# Nanobody mutations against a deazaflavin-dependent oxidoreductase

Target sequence: MAESIEGRLGAEPYAYLTTTGRRSGEPREIEIWFAAQGDTIYLLNGGGSKPAGAADWVRNLRALPAAIVRIGGERFTAVPRFIAGAGTEDRLARDLLFAKYQPGNAGDLVGWRETGYPVALDLRPA

Starting nanobody (VHH) sequence: DVQLQESGGGLVQAGGSLRLSCAASGSILSENIVGWWRQAPGKEREFVARIWKGDPPALADSVKGRFTISIDSAENTLALQMNRLKPEDTAVYYCFAMKERIYWGQGTQVTVSS

Modelled complex:
């Protein structure tokens, strides 16, 4: 029986996202928080940091919308979806991330949840 | 290892057409995300189009309706048909494949004169 990424890896603390540098062409790996639903993971850009500015990983994904994601030792090919604001998936992404990380966090993540910009990654085994 | 080789670039007048080809080794085109990327001098790389088996092709908004991406399984080549070319399409075009990391070829120059 094949389980979804959510069922198998959803409790993992971090994803490792490798994007391609938009100027250099070189791989760029970061450790990042994620929340899974089915075979999709949600990431949050910014939140409590500089407004409007896309982080390098977001800019890299816009320039080449394909990435490698590693969770719990498993590797996936990923394609991004840039979620339009004020919609159902936008709210879901924020709430899933908050629910996963707030209980173990010493600080209050409400600002991060509400001011960040969610990105979805649709995953398949690499 | 992974081998990708572009061809078909050249000089063309605005409004014209070109067809780029990317010869690929082995089963790369059938098993991976593959597509086209472009870069003008001094500018950031720009996504053009991709195919992933089982999904509809994706194209950048700037080329939708003008460019078509396809795979020729018999020739094991990835193609980019570029119609109604504009000067802003001038760039080096790279075929890419995303396997354990990104691979791309040497690039082929497309120059669109006004």
């Amino acid at each position: 029986m094949a389980e979804s990424i959510e069922g198998r890896l959803g409790a993992e603390p971090y994803a490792y996202l490798t994007t391609t540098g938009r100027r250099s062409g070189e791989p760029r790996e970061i450790e990042i928080w994620f929340a899974a639903q089915g075979d999709t993971i949600y990431l949050l850009n910014g939140g409590g940091s500089k407004p409007a500015g896309a982080a390098d990983w977001v800019r890299n994904l816009r320039a080449l919308p394909a990435a490698i994601v590693r969770i719990g030792g498993e590797r996936f090919t990923a394609v991004p979806r840039f979620i339009a604001g004020a919609g159902t998936e936008d709210r879901l992404a924020r709430d899933l991330l908050f629910a996963k990380y707030q209980p173990g966090n010493a600080g209050d993540l409400v600002g991060w949840r509400e001011t960040g910009y969610p990105v979805a990654l649709d995953l398949r085994p690499a | 290892d992974v081998q990708l080789q572009e061809s078909g670039g050249g000089l063309v007048q605005a409004g014209g057409s070109l067809r780029l080809s990317c010869a690929a080794s082995g089963s790369i085109l059938s098993e991976n995300i593959v597509g086209w990327w472009r870069q003008a001098p001094g500018k950031e790389r720009e996504f053009v189009a991709r195919i992933w088996k089982g999904d509809p092709p994706a194209l950048a908004d700037s080329v939708k309706g003008r460019f078509t991406i396809s795979i020729d399984s018999a020739e094991n080549t990835l193609a980019l048909q570029m119609n109604r070319l504009k000067p802003e399409d001038t760039a080096v075009y790279y075929c890419f494949a995303m396997k354990e990391r990104i691979y791309w070829g040497q690039g082929t120059q497309v120059t669109v004169s006004s």

The target was a nitroreductase family deazaflavin-dependent oxidoreductase from Chloroflexota. The site consisted mostly of strands and loops, with a largely nonpolar patch around target Leu64, Pro65, Ala66, Ile68 and Val79. The starting binder covered it with both framework residues and its complementarity-determining regions (CDRs). Binder Glu44 formed salt bridges with target Arg22 and Arg23, as did binder Asp55 with target Arg124.

All structures and outcomes here were computed, and none was tested experimentally. Numbering runs sequentially along each chain and follows no antibody scheme. Each variant was made from, and compared with, the best binder so far, called the baseline.

## p.Met98Ile

Binder Met98, in CDR3, rested against target Ala66 and Ile68. With isoleucine in its place, predicted affinity was lower. The variant could not be placed reliably on the target, so its contacts offered no explanation. A shorter, branched side chain may have fitted less well than flexible methionine, which was kept.

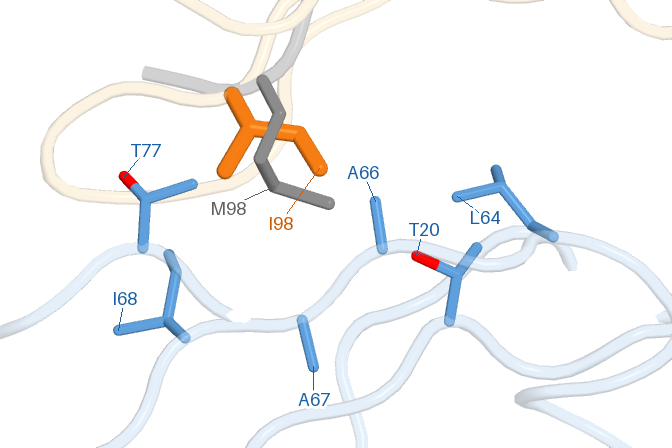
Binder mutation p.Met98Ile, with the old side chain in gray, the new one in orange and target residues, including Ala66, Ala67 and Ile68, in blue. Dashes in these pictures mark polar contacts in a single prediction; only those that persist from model to model count as bonds in the text.

## p.Lys99Ser

Lys99, in the binder's CDR3, only grazed target Ile68. The serine variant was predicted to bind more tightly and became the baseline. Ser99 itself just brushed target Ile68, Thr77 and Ala126, but other contacts shifted. Binder Met98 gained packing against target Ala67, binder Trp52 traded target Thr77 for Asp122, and binder Ile102 left target Leu64. Removing a long, charged side chain may have let the loop settle differently.

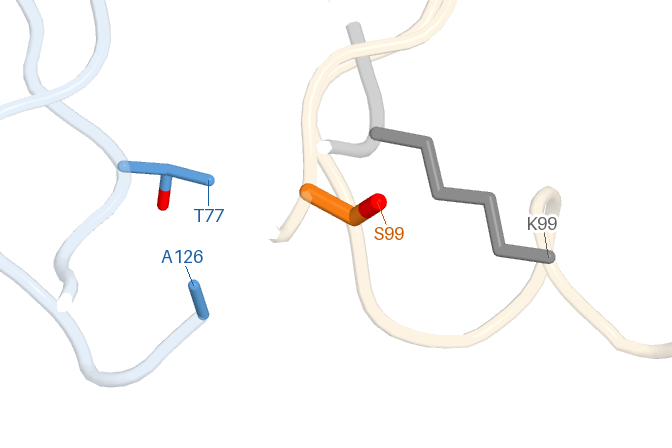
The p.Lys99Ser mutation beside target Thr77 and Ala126.

## p.Asp55Phe

Binder Asp55, in CDR2, formed a salt bridge with target Arg124. Computed binding went down sharply with phenylalanine, so aspartate stayed. The ring lay against target Asp122 and Arg124 but could not pair with the arginine's charge, and binder Glu44 also lost its salt bridge to target Arg22. The added packing apparently did not make up for these ionic interactions.

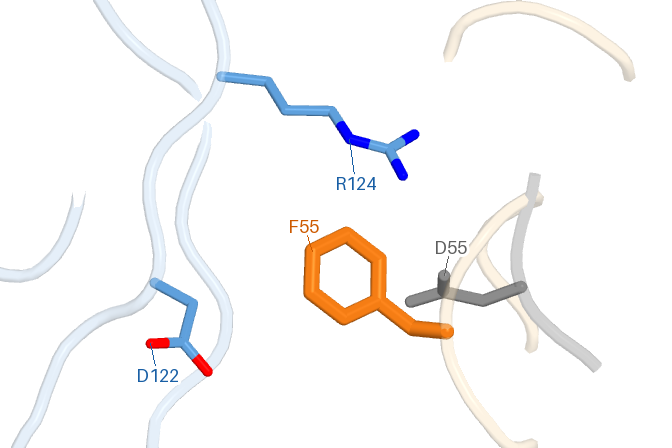
The p.Asp55Phe mutation with target Asp122 and Arg124.

## p.Arg50Tyr and p.Ala58Arg

In the binder's CDR2, Arg50 leaned on target Val79, while Ala58 had no lasting contact. Together, the mutations were predicted to stabilize the complex, and both were carried forward. Tyr50 and Arg58 each made only glancing contact with target Pro65 and Val79. An aromatic ring at position 50 may have suited this nonpolar surface, but neither mutation was tested alone.

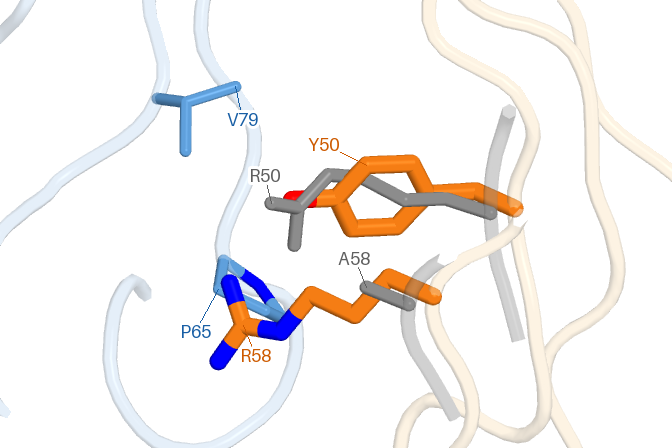
The p.Arg50Tyr and p.Ala58Arg mutations near target Pro65 and Val79.

## p.Ser99Leu

Binder Ser99 sat just within reach of target Ile68, Thr77 and Ala126. The leucine variant was predicted to bind much more weakly and was dropped. Leu99 skimmed the same residues, but binder Met98 came away from target Leu64 and binder Ile102 from target Ile68. Binder Gln39 also lost a hydrogen bond to the backbone of target Arg23. The extra bulk probably displaced CDR3 without adding useful packing.

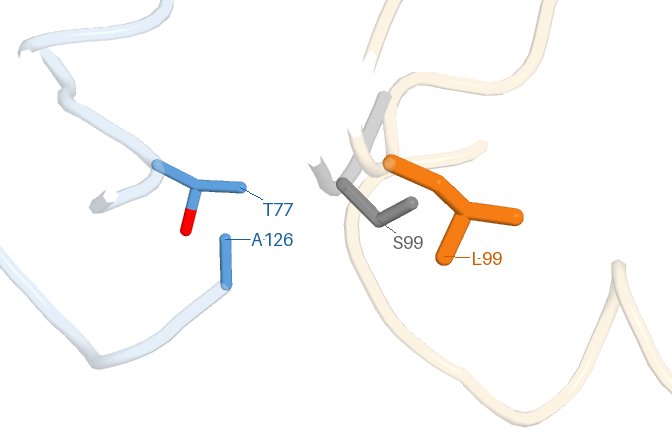
The p.Ser99Leu mutation with target Thr77 and Ala126.

## p.Tyr50Glu and p.Phe96Tyr

Binder Tyr50 lightly touched target Pro65 and Val79, and binder Phe96, in CDR3, packed against target Leu64. Predicted affinity was far lower for the double mutant, leaving the baseline unchanged. No dependable binding arrangement emerged. Both mutations put polar groups beside nonpolar target residues, where shedding water is costly, so either or both could have been responsible.

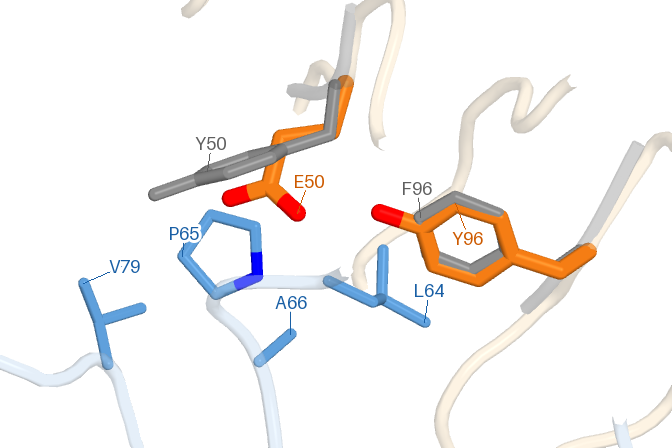
The p.Tyr50Glu and p.Phe96Tyr variant laid onto the earlier design's pose, with target Leu64, Pro65, Ala66 and Val79.

## p.Ser99Gln

Glutamine replaced binder Ser99, which had only faint contact with target Ile68, Thr77 and Ala126. Computed binding went down, and serine was retained. Gln99 made the same faint contacts, while binder Trp52 lost a hydrogen bond to target Thr77. Binder Met98 and Ile102 lost the same packing as in the leucine variant. Since polar and nonpolar replacements both fared worse, size was the likelier problem.

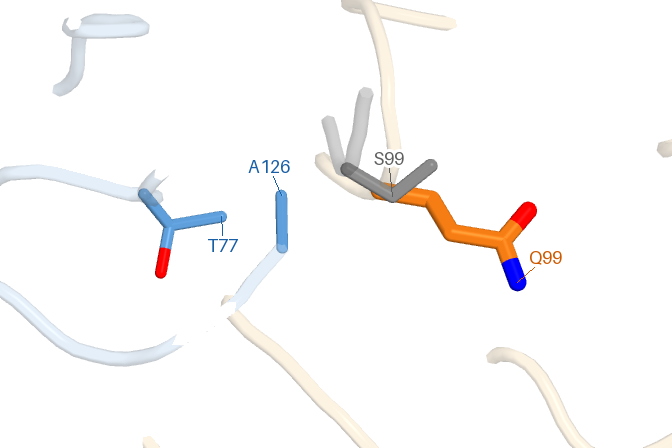
The p.Ser99Gln mutation next to target Thr77 and Ala126.

## p.Glu31Leu

Glu31, in the binder's CDR1, made no persistent contact with the target. Predicted affinity was higher with leucine, and this variant became the baseline. Leu31 did not engage the target either. Elsewhere, binder Tyr50 gained a hydrogen bond to the backbone of target Pro65, while binder Ile33, Gln39 and Met98 lost contacts with target Ala66, Arg23 and Leu64, respectively. These shifts did not clearly explain the gain, which was presumably indirect.

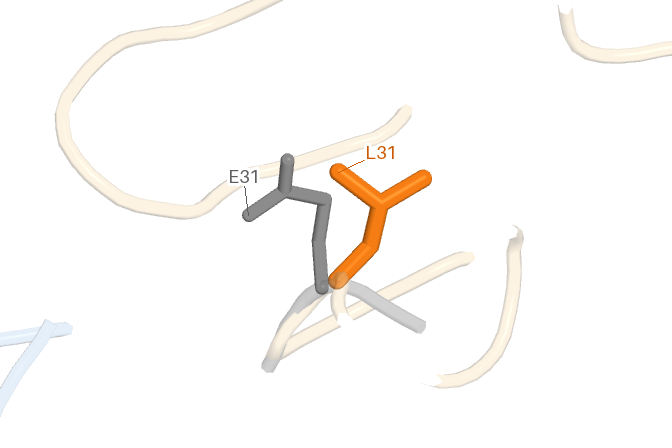
The p.Glu31Leu mutation, with no target residue close enough to be drawn.

## p.Asn32Ser and p.Ile102Met

Binder Asn32, in CDR1, lay against target Thr77 and Ala126 and hydrogen-bonded to the backbone of target Pro125. Binder Ile102, in CDR3, touched target Ile68. The double mutant was predicted to bind more tightly, and both changes entered the baseline.

Ser32 packed against target Thr77 and formed a hydrogen bond with it. Met102 still met target Ile68 and also reached target Thr18, Thr19 and Pro27. Binder Trp52 picked up target Ala78, and binder Glu100 target Arg75. Methionine's longer, unbranched chain plausibly spread better across the strands, though its contribution could not be separated from serine's.

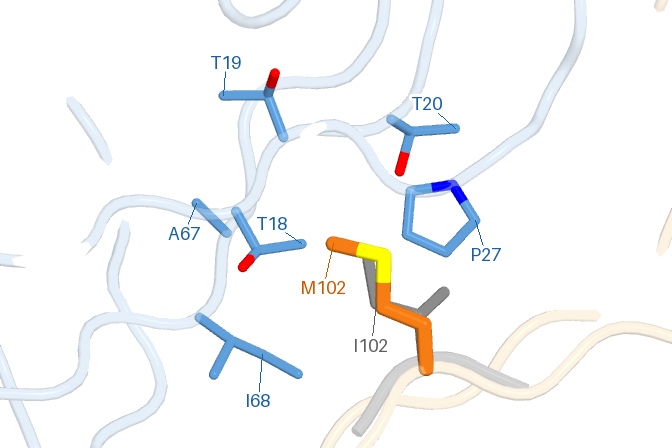
The p.Ile102Met mutation among target residues including Thr18, Thr19, Pro27 and Ile68.

## p.Arg101Asp

Binder Arg101, in CDR3, made marginal contact with target Ile68. Reversing its charge left computed binding about the same, and arginine stayed. Asp101 grazed target Ile68 and Arg75, and the backbone of binder Glu100 gained a hydrogen bond to that arginine. Position 101 seemed too peripheral for its charge to matter much.

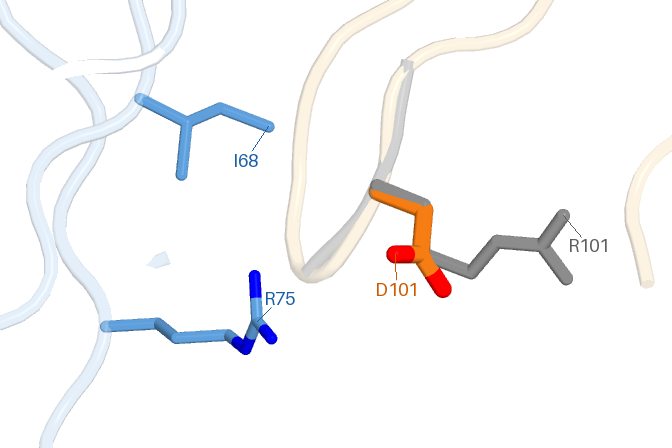
The p.Arg101Asp mutation with target Ile68 and Arg75.

## p.Ser32Ala and p.Ile33Thr

Binder Ser32 and Ile33, both in CDR1, pressed against target Thr77, with the serine also hydrogen-bonded to it. The paired mutations were predicted to destabilize the complex greatly and were not kept. Ala32 still touched target Thr77 but had no hydroxyl for the bond, and Thr33 held no steady contact. Binder Met102 also lost target Thr18, Thr19 and Ile68, suggesting that a looser CDR1 could disturb CDR3 packing.

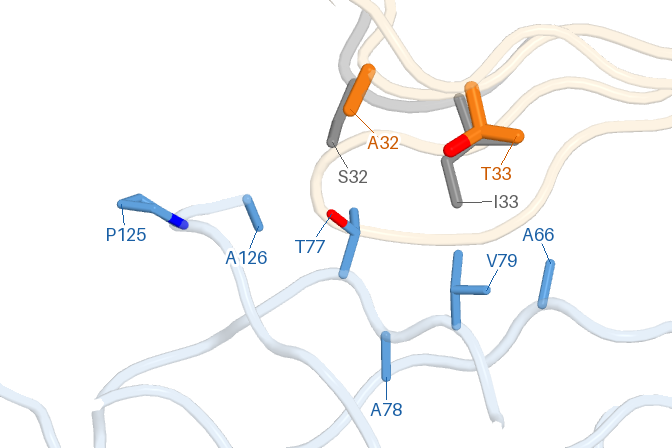
The p.Ser32Ala and p.Ile33Thr mutations with target residues including Ala66, Thr77 and Val79.

## p.Ser32His and p.Arg58Asp

Binder Ser32 hydrogen-bonded to target Thr77, while binder Arg58 only brushed target Val79. Computed binding fell steeply when both were replaced, so the baseline stood. His32 contacted target Thr77, Ala126 and the Pro125 backbone, much as asparagine had, and Asp58 had no stable partner. Despite some new packing elsewhere, binder Phe47 left target Leu64, binder Trp52 left target Ala78, and binder Tyr50 lost its bond to target Pro65. The cause could have been histidine's bulk, the charge reversal or both.

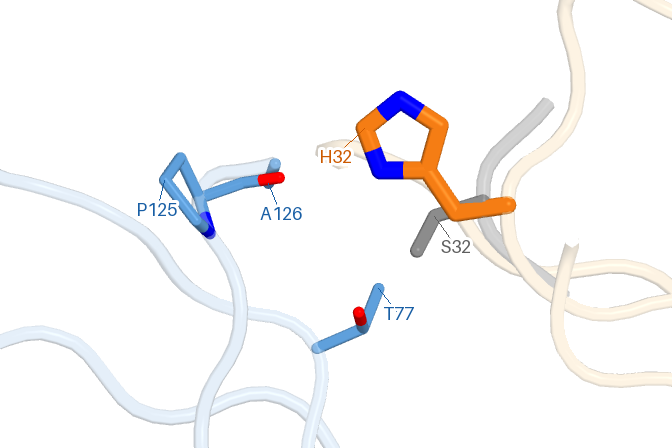
The p.Ser32His mutation beside target Thr77, Pro125 and Ala126.

## p.Ser99Thr

Binder Ser99, on the fringe of target Ile68, Thr77 and Ala126, was changed to threonine. Predicted affinity was essentially unchanged, and serine remained. Thr99 kept the same light contacts, although binder Glu100 no longer packed against target Arg75. This fitted the idea that position 99 accommodated small side chains better than long ones.

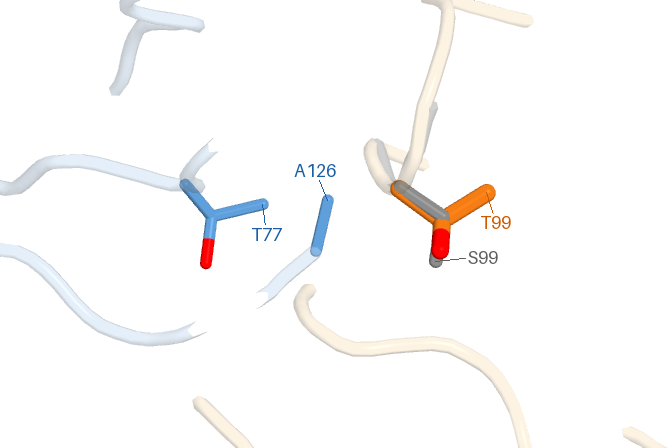
The p.Ser99Thr mutation near target Thr77 and Ala126.

## p.Ile33Thr

Binder Ile33, which rested on target Thr77, was here mutated alone. The variant was predicted to bind more weakly and was set aside. Thr33 only skimmed target Ala66 and Thr77. Binder Ser32 lost its hydrogen bond to target Thr77, although binder Trp52 gained packing there. Isoleucine's nonpolar bulk may have helped position the neighboring serine. The loss was smaller than when p.Ser32Ala was included, suggesting that the alanine had added a cost in that pair.

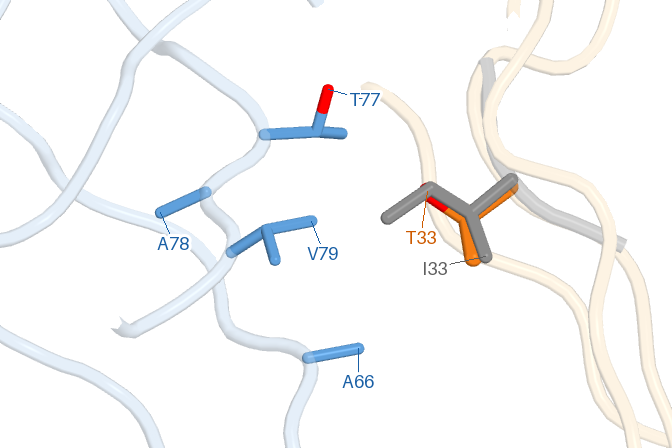
The p.Ile33Thr mutation with target Ala66, Thr77, Ala78 and Val79.

## p.Tyr50Val and p.Ser99Arg

In this baseline, binder Tyr50 covered target Pro65 and Val79 and hydrogen-bonded to the proline's backbone. Binder Ser99 lightly touched target Ile68, Thr77 and Ala126. Predicted affinity was much lower with both mutations, and neither was adopted. Val50 had no lasting contact, and Arg99 engaged no more than serine had. Among other shifts, binder Glu100 left target Arg75 and binder Met102 left target Ile68. Valine was probably too short and arginine too long, but their shares of the loss were unknown.

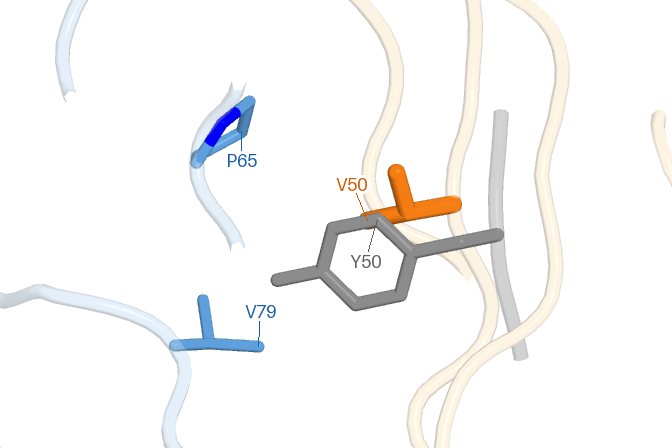
The p.Tyr50Val mutation with target Pro65 and Val79.

## p.Glu100Tyr

Binder Glu100, in CDR3, lay against target Arg75. Computed binding held roughly level with tyrosine, so glutamate was kept. Tyr100 packed against target Arg75 and Ala126, and its backbone hydrogen-bonded to the arginine. The added contacts brought no clear benefit, perhaps because they only offset the loss of a negative charge near that arginine.

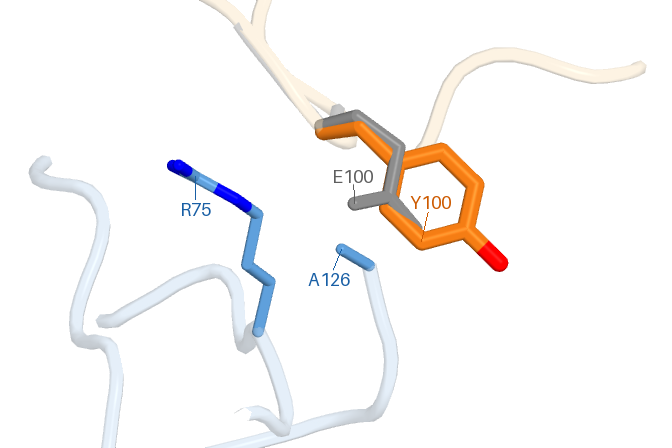
The p.Glu100Tyr mutation beside target Arg75 and Ala126.

## p.Ile33Glu

Glutamate replaced binder Ile33, which packed against target Thr77. The change was predicted to destabilize the complex severely and was discarded. Glu33 found no steady partner, binder Ser32 and Trp52 both lost their hydrogen bonds to target Thr77, and the tryptophan also left target Ala78. New packing by binder Met98 and Trp104 did not compensate. A charged group probably suited this largely nonpolar surface even less than threonine had.

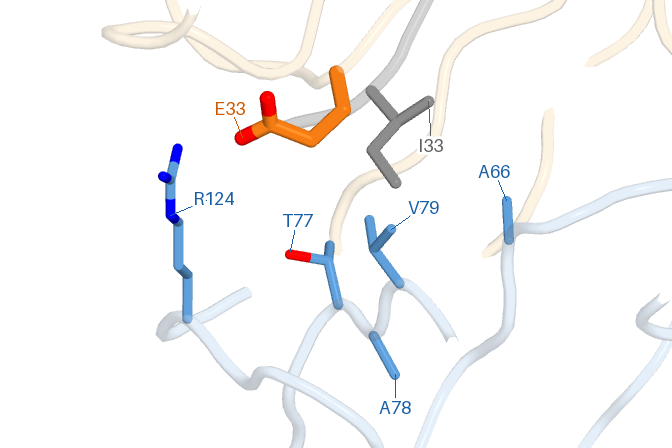
The p.Ile33Glu mutation among target residues including Ala66, Thr77, Ala78 and Val79.

## The resulting design

Best design: DVQLQESGGGLVQAGGSLRLSCAASGSILSLSIVGWWRQAPGKEREFVAYIWKGDPPRLADSVKGRFTISIDSAENTLALQMNRLKPEDTAVYYCFAMSERMYWGQGTQVTVSS

This design carried p.Glu31Leu, p.Asn32Ser, p.Arg50Tyr, p.Ala58Arg, p.Lys99Ser and p.Ile102Met. It was predicted to bind far more tightly than the starting nanobody, and its interface was modelled with confidence.

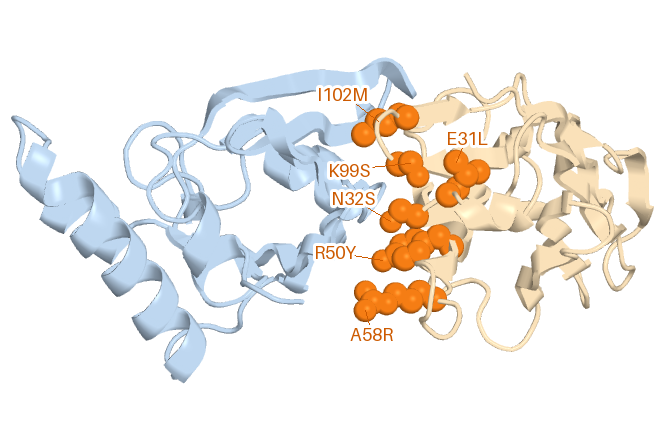
The whole final complex, with the target in pale blue, the binder in pale orange and side chains that differ from the start as orange spheres.

## What the predictions favored

The predictions favored nonpolar and aromatic side chains over the target's nonpolar patch. Binder Trp37, Phe47 and Phe96 met target Leu64, binder Tyr50 covered target Pro65 and Val79, and binder Met98 and Met102 shared target Ile68. Around target Thr77, the preferred binder combination was a small hydroxyl at Ser32, nonpolar bulk at Ile33 and a hydrogen bond from Trp52.

Acidic binder residues matched the target's arginines, with Glu44 facing target Arg22 and Asp55 facing target Arg124. Binder Arg45 and Phe47 added backbone hydrogen bonds to target Arg22 and Ala63, respectively. The roles of the framework residues and Trp52 rested on modelled contacts alone, since they were never mutated.

At the binder's periphery, the predictions favored serine or threonine at 99 and leucine over glutamate at 31, while 100 and 101 tolerated the changes tried. They disfavored larger side chains at 99, polar or charged ones at 33, isoleucine at 98 and an aromatic ring in place of the charge at 55. Preferences at 32, 50, 58, 96 and 102 were less certain, because those positions changed only in pairs.